# Designing a nanobody against a Nisaea GIY-YIG nuclease family protein

The target is a GIY-YIG nuclease family protein from Nisaea.

Target sequence: MANLTLEEFATIVRDLVGMPSMDLAAGRAAGPEPGSYLLLLDIAEPLTIHIKNRDWRLSAGLFVYAGSAHGAGGLKARLRRHFRKKKKPHWHIDRITGEVRAMHALCYQGVSECALCAKLIGSDRFSLPIPRFGSSDCKSCPAHLLELTGA

Starting nanobody, numbered sequentially along the chain: QVQLQESGGGLVQAGGSLRLSCAASGNTSSINNMGWYRQAPGKERELVAGIGRSGSTRYADSVKGRFTISRDNAKNTVYLQMNSLKPEDTAVYYCAVIKIIFSPDLKIDIYWGQGTQVTVSS

Folding the sequences together gives this model.
Amino acid sequence: MANLTLEEFATIVRDLVGMPSMDLAAGRAAGPEPGSYLLLLDIAEPLTIHIKNRDWRLSAGLFVYAGSAHGAGGLKARLRRHFRKKKKPHWHIDRITGEVRAMHALCYQGVSECALCAKLIGSDRFSLPIPRFGSSDCKSCPAHLLELTGA
Amino acid sequence: QVQLQESGGGLVQAGGSLRLSCAASGNTSSINNMGWYRQAPGKERELVAGIGRSGSTRYADSVKGRFTISRDNAKNTVYLQMNSLKPEDTAVYYCAVIKIIFSPDLKIDIYWGQGTQVTVSS
């Protein structure tokens, strides 16, 4: 995997999918509006993730997770949950966000998480470390967790 | 819709080499990503190497510098050259092929091979 910083990774992602409506590395958390987001994840050590009676190993590397927030509290509530280190896991992504070395969020309004995911997959810059991860609610996406590839 | 034929596994001594092949047949239009996953008994399944349509590659840390993934788009075949093999590489290796259909809606299908055993003796 490339030895990029999280900010360099964020630049790559912005170049691929476009400028976000909010970039949380630069400041204040998102408001309560609905929207989609990309979590940029710096995973320093391999992780074991248990899904449907199978263990998956994630290598160390840079990952992006695509999600949306349309419920109460919108982007603000959802992203606060992701950035909280100590939480009871609810989604499979919670088991990863608790273990990251660093995390960054890019927010998008008027664009679905599946559309963001499609741009990333179509760019040929990402692989699927765990097929179907986080996409049980999205019938058209193979996974919402993608790993940056070398080039 | 897509059928995968894996070959090249077997028994090899530590330090040796093997080359795995996986040929896709059937409805092979829109194949995007191809890759190799592995799983040893009692262990996690992991992505060993992936390769995209344009040739971008990704490797697990444990195999970097020893394994090389490549693909032949005309044959819809992905290869894994495994050099400097270690007993820790012993596993069933699975080929995976990912089709992406962008229109009218984004659809992505994943196809798995049946697996080929690689055994590295010390």

Every structure and outcome here is computed, with no binding measurement behind it.

## 1. G52R/R53Y

In the binder's CDR2, G52 grazes target D124, and the backbone of R53 hydrogen-bonds to the same aspartate. How does G52R/R53Y fare against the starting design?

Prediction: It fares worse.

No reliable pose emerges. Replacing glycine with a long side chain may crowd the loop, but the two substitutions cannot be judged separately. The starting design remains the current lead.

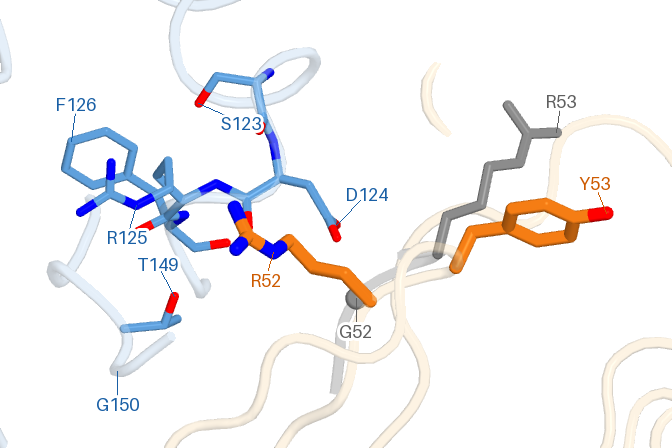
G52R/R53Y laid onto the earlier pose, with old side chains gray, new ones orange and target residues, including D124 and R125, blue. Dashes in these pictures mark polar contacts in a single prediction; the description keeps to bonds found in a majority of the models.

## 2. I108N

The binder's I108, in CDR3, rests against target P142. Does I108N strengthen or weaken the complex?

Prediction: It weakens the modelled complex.

The variant cannot be placed with confidence, and it is dropped. A polar amide is plausibly a poor partner for the nonpolar proline ring.

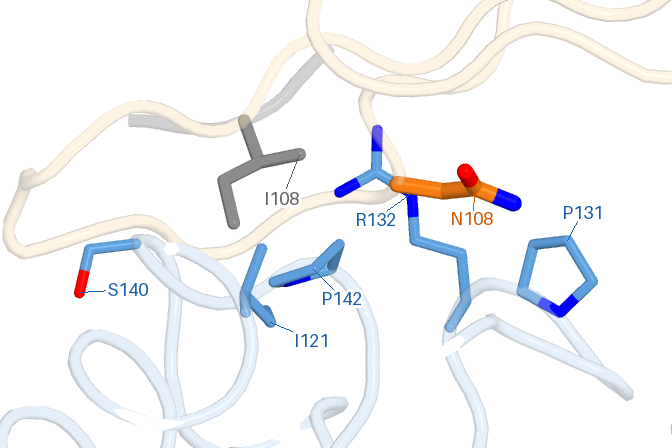
I108N laid onto the earlier pose, near target I121, S140 and P142.

## 3. T57H

T57 in CDR2 makes only glancing contact with T149 and G150 in the target's C-terminal tail. Might T57H be expected to bind more poorly?

Prediction: No; it is expected to bind far better.

H57 forms a backbone-to-backbone hydrogen bond with target G150, and binder S56 gains a hydrogen bond to target T149. Since histidine bonds through its main chain, it may help by settling the loop alongside the tail. This design becomes the current lead.

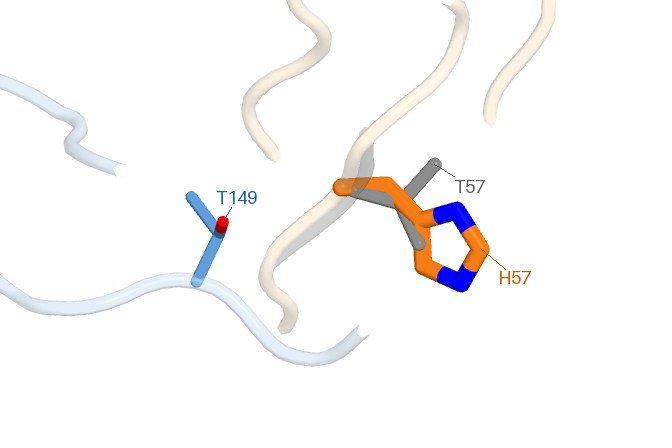
T57H beside target T149.

## 4. I100T

I100 in CDR3 lies against I121, on a target helix. Does I100T give better affinity than the current lead has?

Prediction: No, the computed affinity is poorer.

Threonine scarcely reaches I121. The smaller, more polar side chain probably gives up a useful hydrophobic contact, and I100 stays.

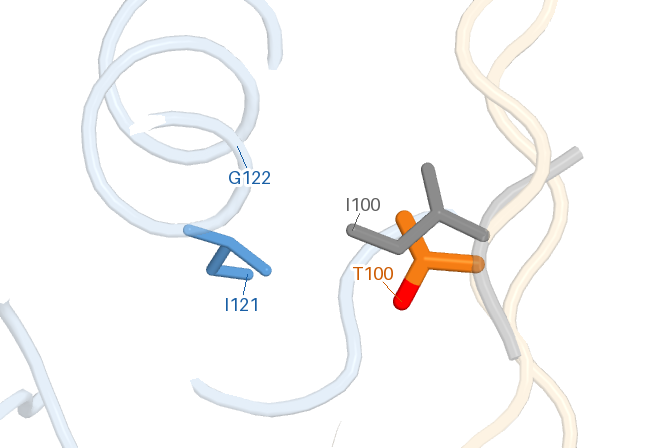
I100T with target I121 and G122.

## 5. R58N

R58 in CDR2 forms a salt bridge with target E147, touches T149 and hydrogen-bonds to the backbone of A60. Is R58N affinity-enhancing or affinity-reducing?

Prediction: It is expected to be reducing.

The binder adopts a different pose, in which N58 meets target R54 and W56 and hydrogen-bonds to the former. Short, neutral asparagine cannot make the salt bridge, which may have helped hold the original orientation. The substitution is discarded.

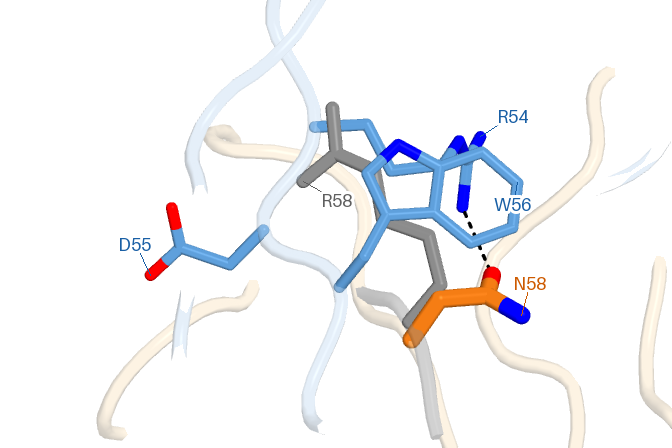
R58N near target R54, D55 and W56, with the old binder laid onto the new pose.

## 6. I110T

The binder's I110, in CDR3, contacts the target loop prolines P131 and P142. What does I110T do to the bound state?

Prediction: The modelled bound state is destabilised.

T110 loses P131 and only brushes P142. These rings offer a nonpolar surface that likely suits isoleucine better than a short side chain bearing a hydroxyl. I110 is retained.

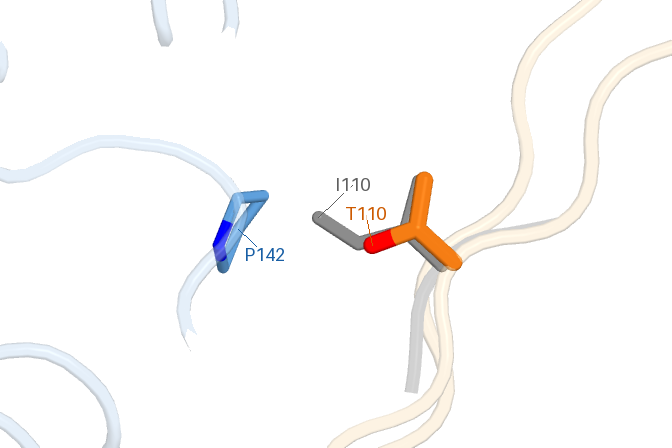
I110T beside target P142, with the old binder laid onto the new pose.

## 7. S56R/I108Y

In the current lead, S56 hydrogen-bonds to target T149 and the D124 backbone, while I108 touches target I121 and P142. How does S56R/I108Y fare by comparison?

Prediction: It fares better.

Y108 spreads across target A118, I121, G122 and P142, hydrogen-bonds to the backbone at A118 and G122, and pairs its main chain with that of S140. R56 loses the serine's bonds and lies against target R125, despite their like charges. Tyrosine's ring and hydroxyl seem well suited to the helix, though this design cannot assign the gain to either substitution. Both are carried forward.

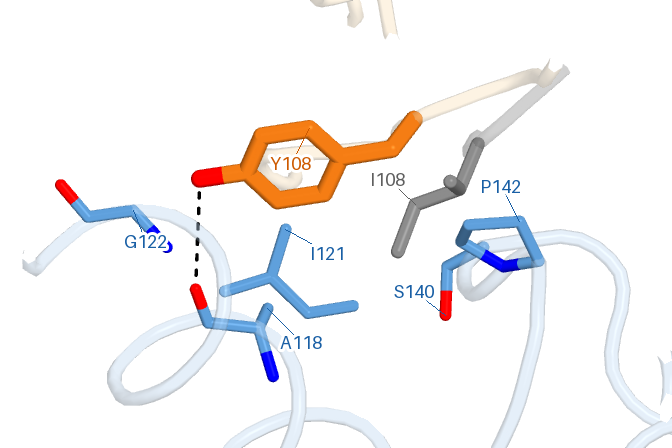
I108Y with target A118, I121, G122, S140 and P142.

## 8. I110V

Binder I110 still spans target P131 and P142. Does the conservative substitution I110V strengthen or weaken the complex?

Prediction: The computed complex is weaker.

Valine keeps P142 but loses P131. Elsewhere, binder W112 gains contact with target W56, and Y108 no longer rests on target G122. Because valine is still nonpolar, the result suggests that reach matters here too. The current lead stands.

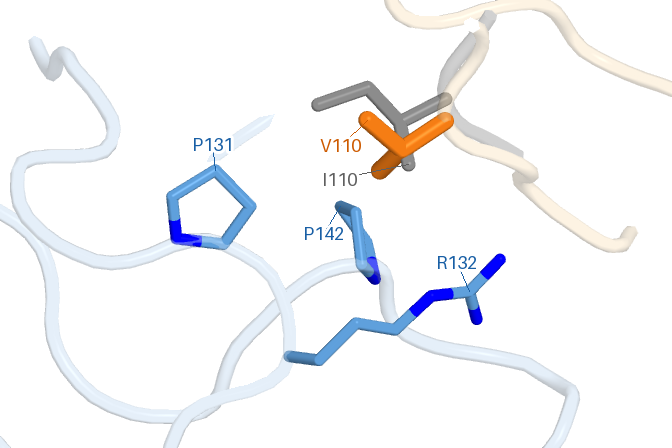
I110V with target P131, R132 and P142.

## 9. Y108L/I110Y

Binder Y108 covers the target helix at A118, I121 and G122, and I110 sits against the two prolines. Might Y108L/I110Y be expected to bind more poorly?

Prediction: Yes, much poorer binding is expected.

L108 leaves the helix and touches target C141 and P142. Y110 keeps both prolines and adds a hydrogen bond to target R132, but in CDR2, H57 and R58 lose their bonds to the target backbone. These losses apparently outweigh the gains, and neither substitution is kept.

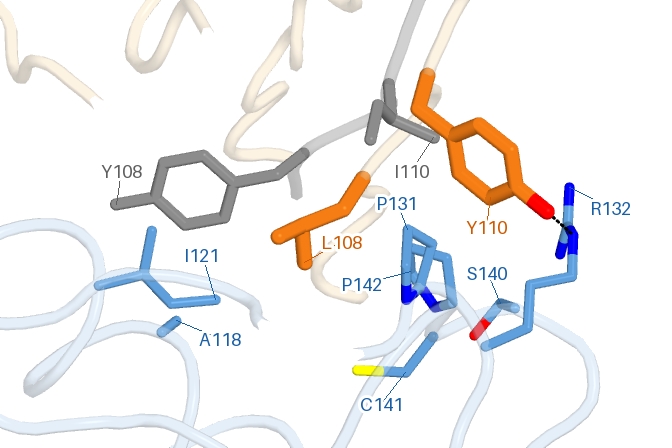
Y108L/I110Y with target A118, I121, P131, R132, C141 and P142.

## 10. R58K

Binder R58 engages target A60, E147 and T149. Does R58K give better affinity than the current lead has?

Prediction: Yes, the predicted affinity is better.

Lysine preserves the E147 salt bridge and the A60 hydrogen bond, and adds a main-chain bond with T149, although binder Y108 loses touch with target P142. A slimmer cation may let the backbone settle closer while still pairing with the glutamate. R58K joins the current lead.

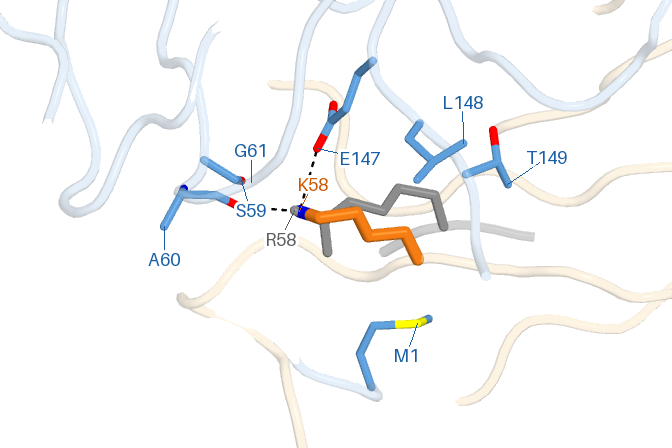
R58K with target A60, E147 and T149.

## 11. K58Q

The binder's K58 now pairs with the charge of target E147 and bonds to the backbone at A60 and T149. Is K58Q expected to enhance or reduce affinity?

Prediction: It is expected to reduce it sharply.

Glutamine still touches E147 and T149, and hydrogen-bonds to E147 and the target's G150 backbone, but the salt bridge is gone. Together with R58N, this suggests that neutral hydrogen bonds cannot replace the positive charge. K58 stays.

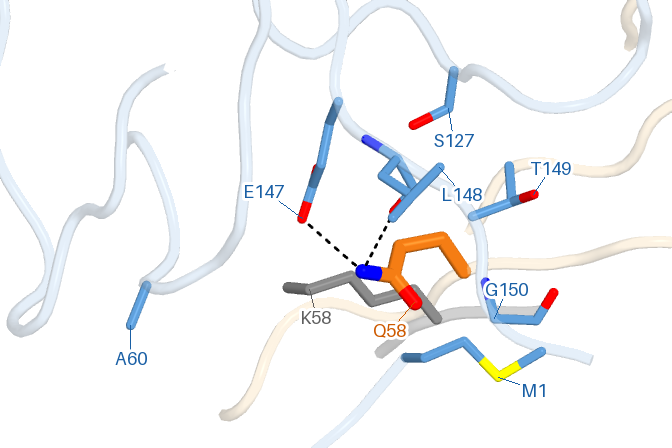
K58Q with target A60, E147, T149 and G150.

## 12. L106Y

L106 in CDR3 only skims target A118 and S140. How would you characterise the impact of L106Y on the bound state?

Prediction: The modelled bound state is greatly destabilised.

Y106 makes fuller contact with A118 and Y108 regains target P142, while binder D61 loses its hydrogen bond to target A60. These small shifts do not explain so large a setback. Leucine is kept.

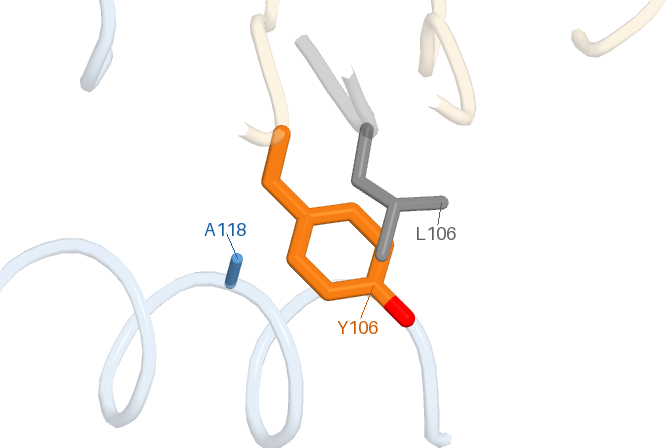
L106Y beside target A118.

## 13. I98L/D109N

In CDR3, I98 leans on target L128, and D109 forms a salt bridge with target R132. How does I98L/D109N fare against the current lead?

Prediction: It fares worse.

L98 contacts target P142 instead, N109 finds no steady partner, and binder Y108 loses its packing against target A118 and G122. Either the missing charge or the altered side-chain branching could be responsible. Both substitutions are dropped.

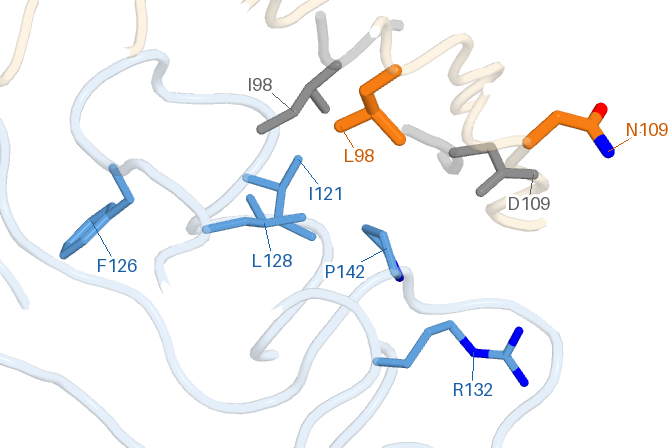
I98L/D109N with target L128, R132 and P142.

## 14. R56I/Y108W

Binder R56 touches target R125 and G150 and hydrogen-bonds to the A151 backbone, while Y108 lies on the target helix. Does R56I/Y108W strengthen or weaken the complex?

Prediction: It weakens the modelled complex severely.

I56 makes only faint contacts. W108 reaches a broad target patch including C117, I121, L128 and L146, but lacks the main-chain bond to S140. In the framework, Y37 loses target W56 and E44 loses target T48. The bulky indole may shift the whole binder, though removing R56 could also be the cause. The current lead is unchanged.

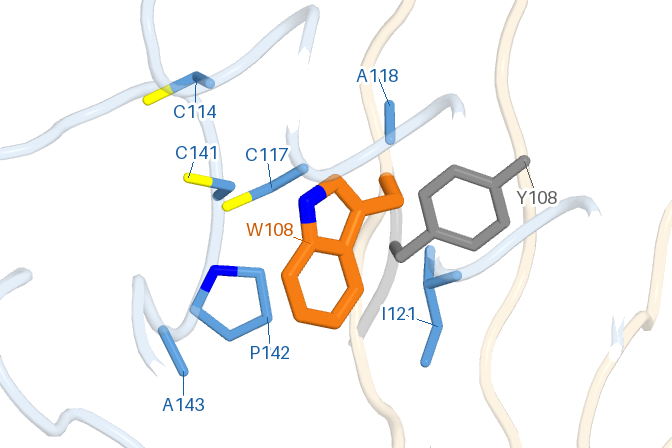
Y108W with target C117, A118, I121, C141 and P142.

## 15. Y108T

Binder Y108 contacts target A118, I121 and G122 and shares a backbone hydrogen bond with S140. Might Y108T bind more poorly?

Prediction: Yes, far poorer binding is expected.

T108 bonds to the S140 backbone and touches target C141 and P142, leaving the helix. Binder K58 and D61 also lose their bonds to target A60. This single substitution supports a role for the tyrosine itself, probably through its reach to the helix, and Y108 is retained.

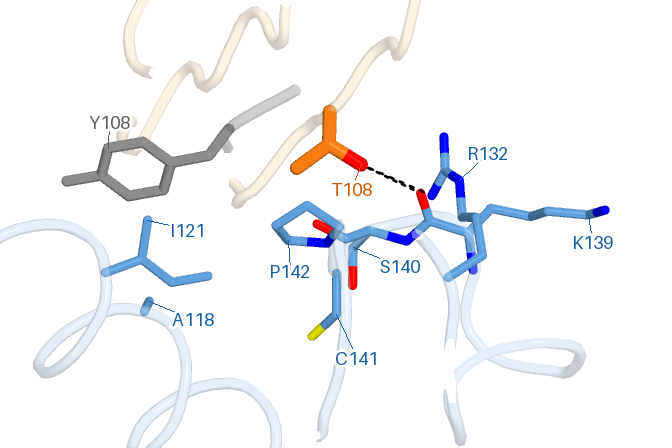
Y108T with target A118, I121, S140, C141 and P142.

## 16. R53M/K58S

The binder's R53 bonds through its backbone to target D124, and K58 holds target A60, E147 and T149. Does R53M/K58S improve on the current lead's affinity?

Prediction: No, the predicted affinity is far poorer.

There is no dependable pose to inspect. Loss of the charge at 58 would fit the earlier designs, but R53M may contribute. Neither is adopted.

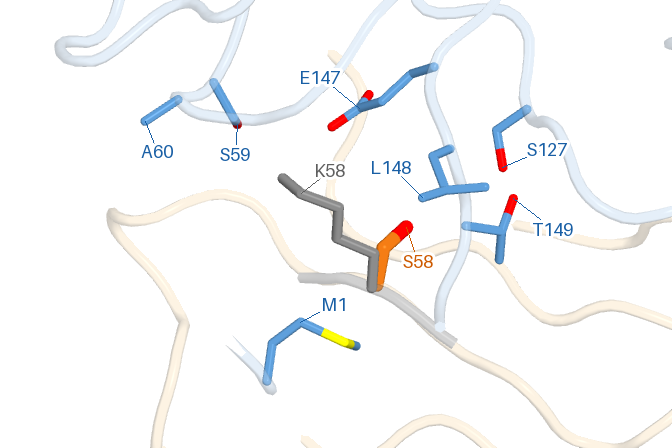
K58S laid onto the earlier pose, near target A60, E147 and T149.

## What does this target want from a binder?

The best overall is design 10, which carries S56R/T57H/R58K/I108Y. It is predicted to bind far better than the starting nanobody, through a confidently modelled interface.

Final sequence: QVQLQESGGGLVQAGGSLRLSCAASGNTSSINNMGWYRQAPGKERELVAGIGRSGRHKYADSVKGRFTISRDNAKNTVYLQMNSLKPEDTAVYYCAVIKIIFSPDLKYDIYWGQGTQVTVSS

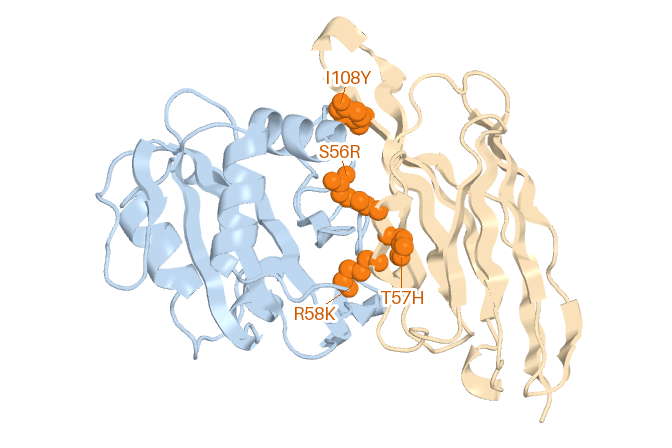
The final complex, with the target pale blue, the binder pale orange and the side chains that differ from the start as orange spheres.

In CDR2, the predictions favor histidine at 57, beside the target's tail, and a positive charge at 58 facing target E147, with lysine ahead of arginine. Arginine at 56 is accommodated, but its own contribution is unknown.

In CDR3, they favor tyrosine at 108 against the target helix, isoleucine at 110 across target P131 and P142, isoleucine at 100 and leucine at 106. I98 and the salt-bridging D109 are preferred, though tested only together. Framework residues Y37, Q39, E44, R45 and E46 meet the target strand from R54 to R57 and are never varied.

The predictions argue against neutral residues at 58, smaller or more polar side chains at 100, 108 and 110, and tyrosine at 106. They also caution against adding bulk just to gain contacts, since a larger side chain can touch more of the target while the design as a whole fares worse.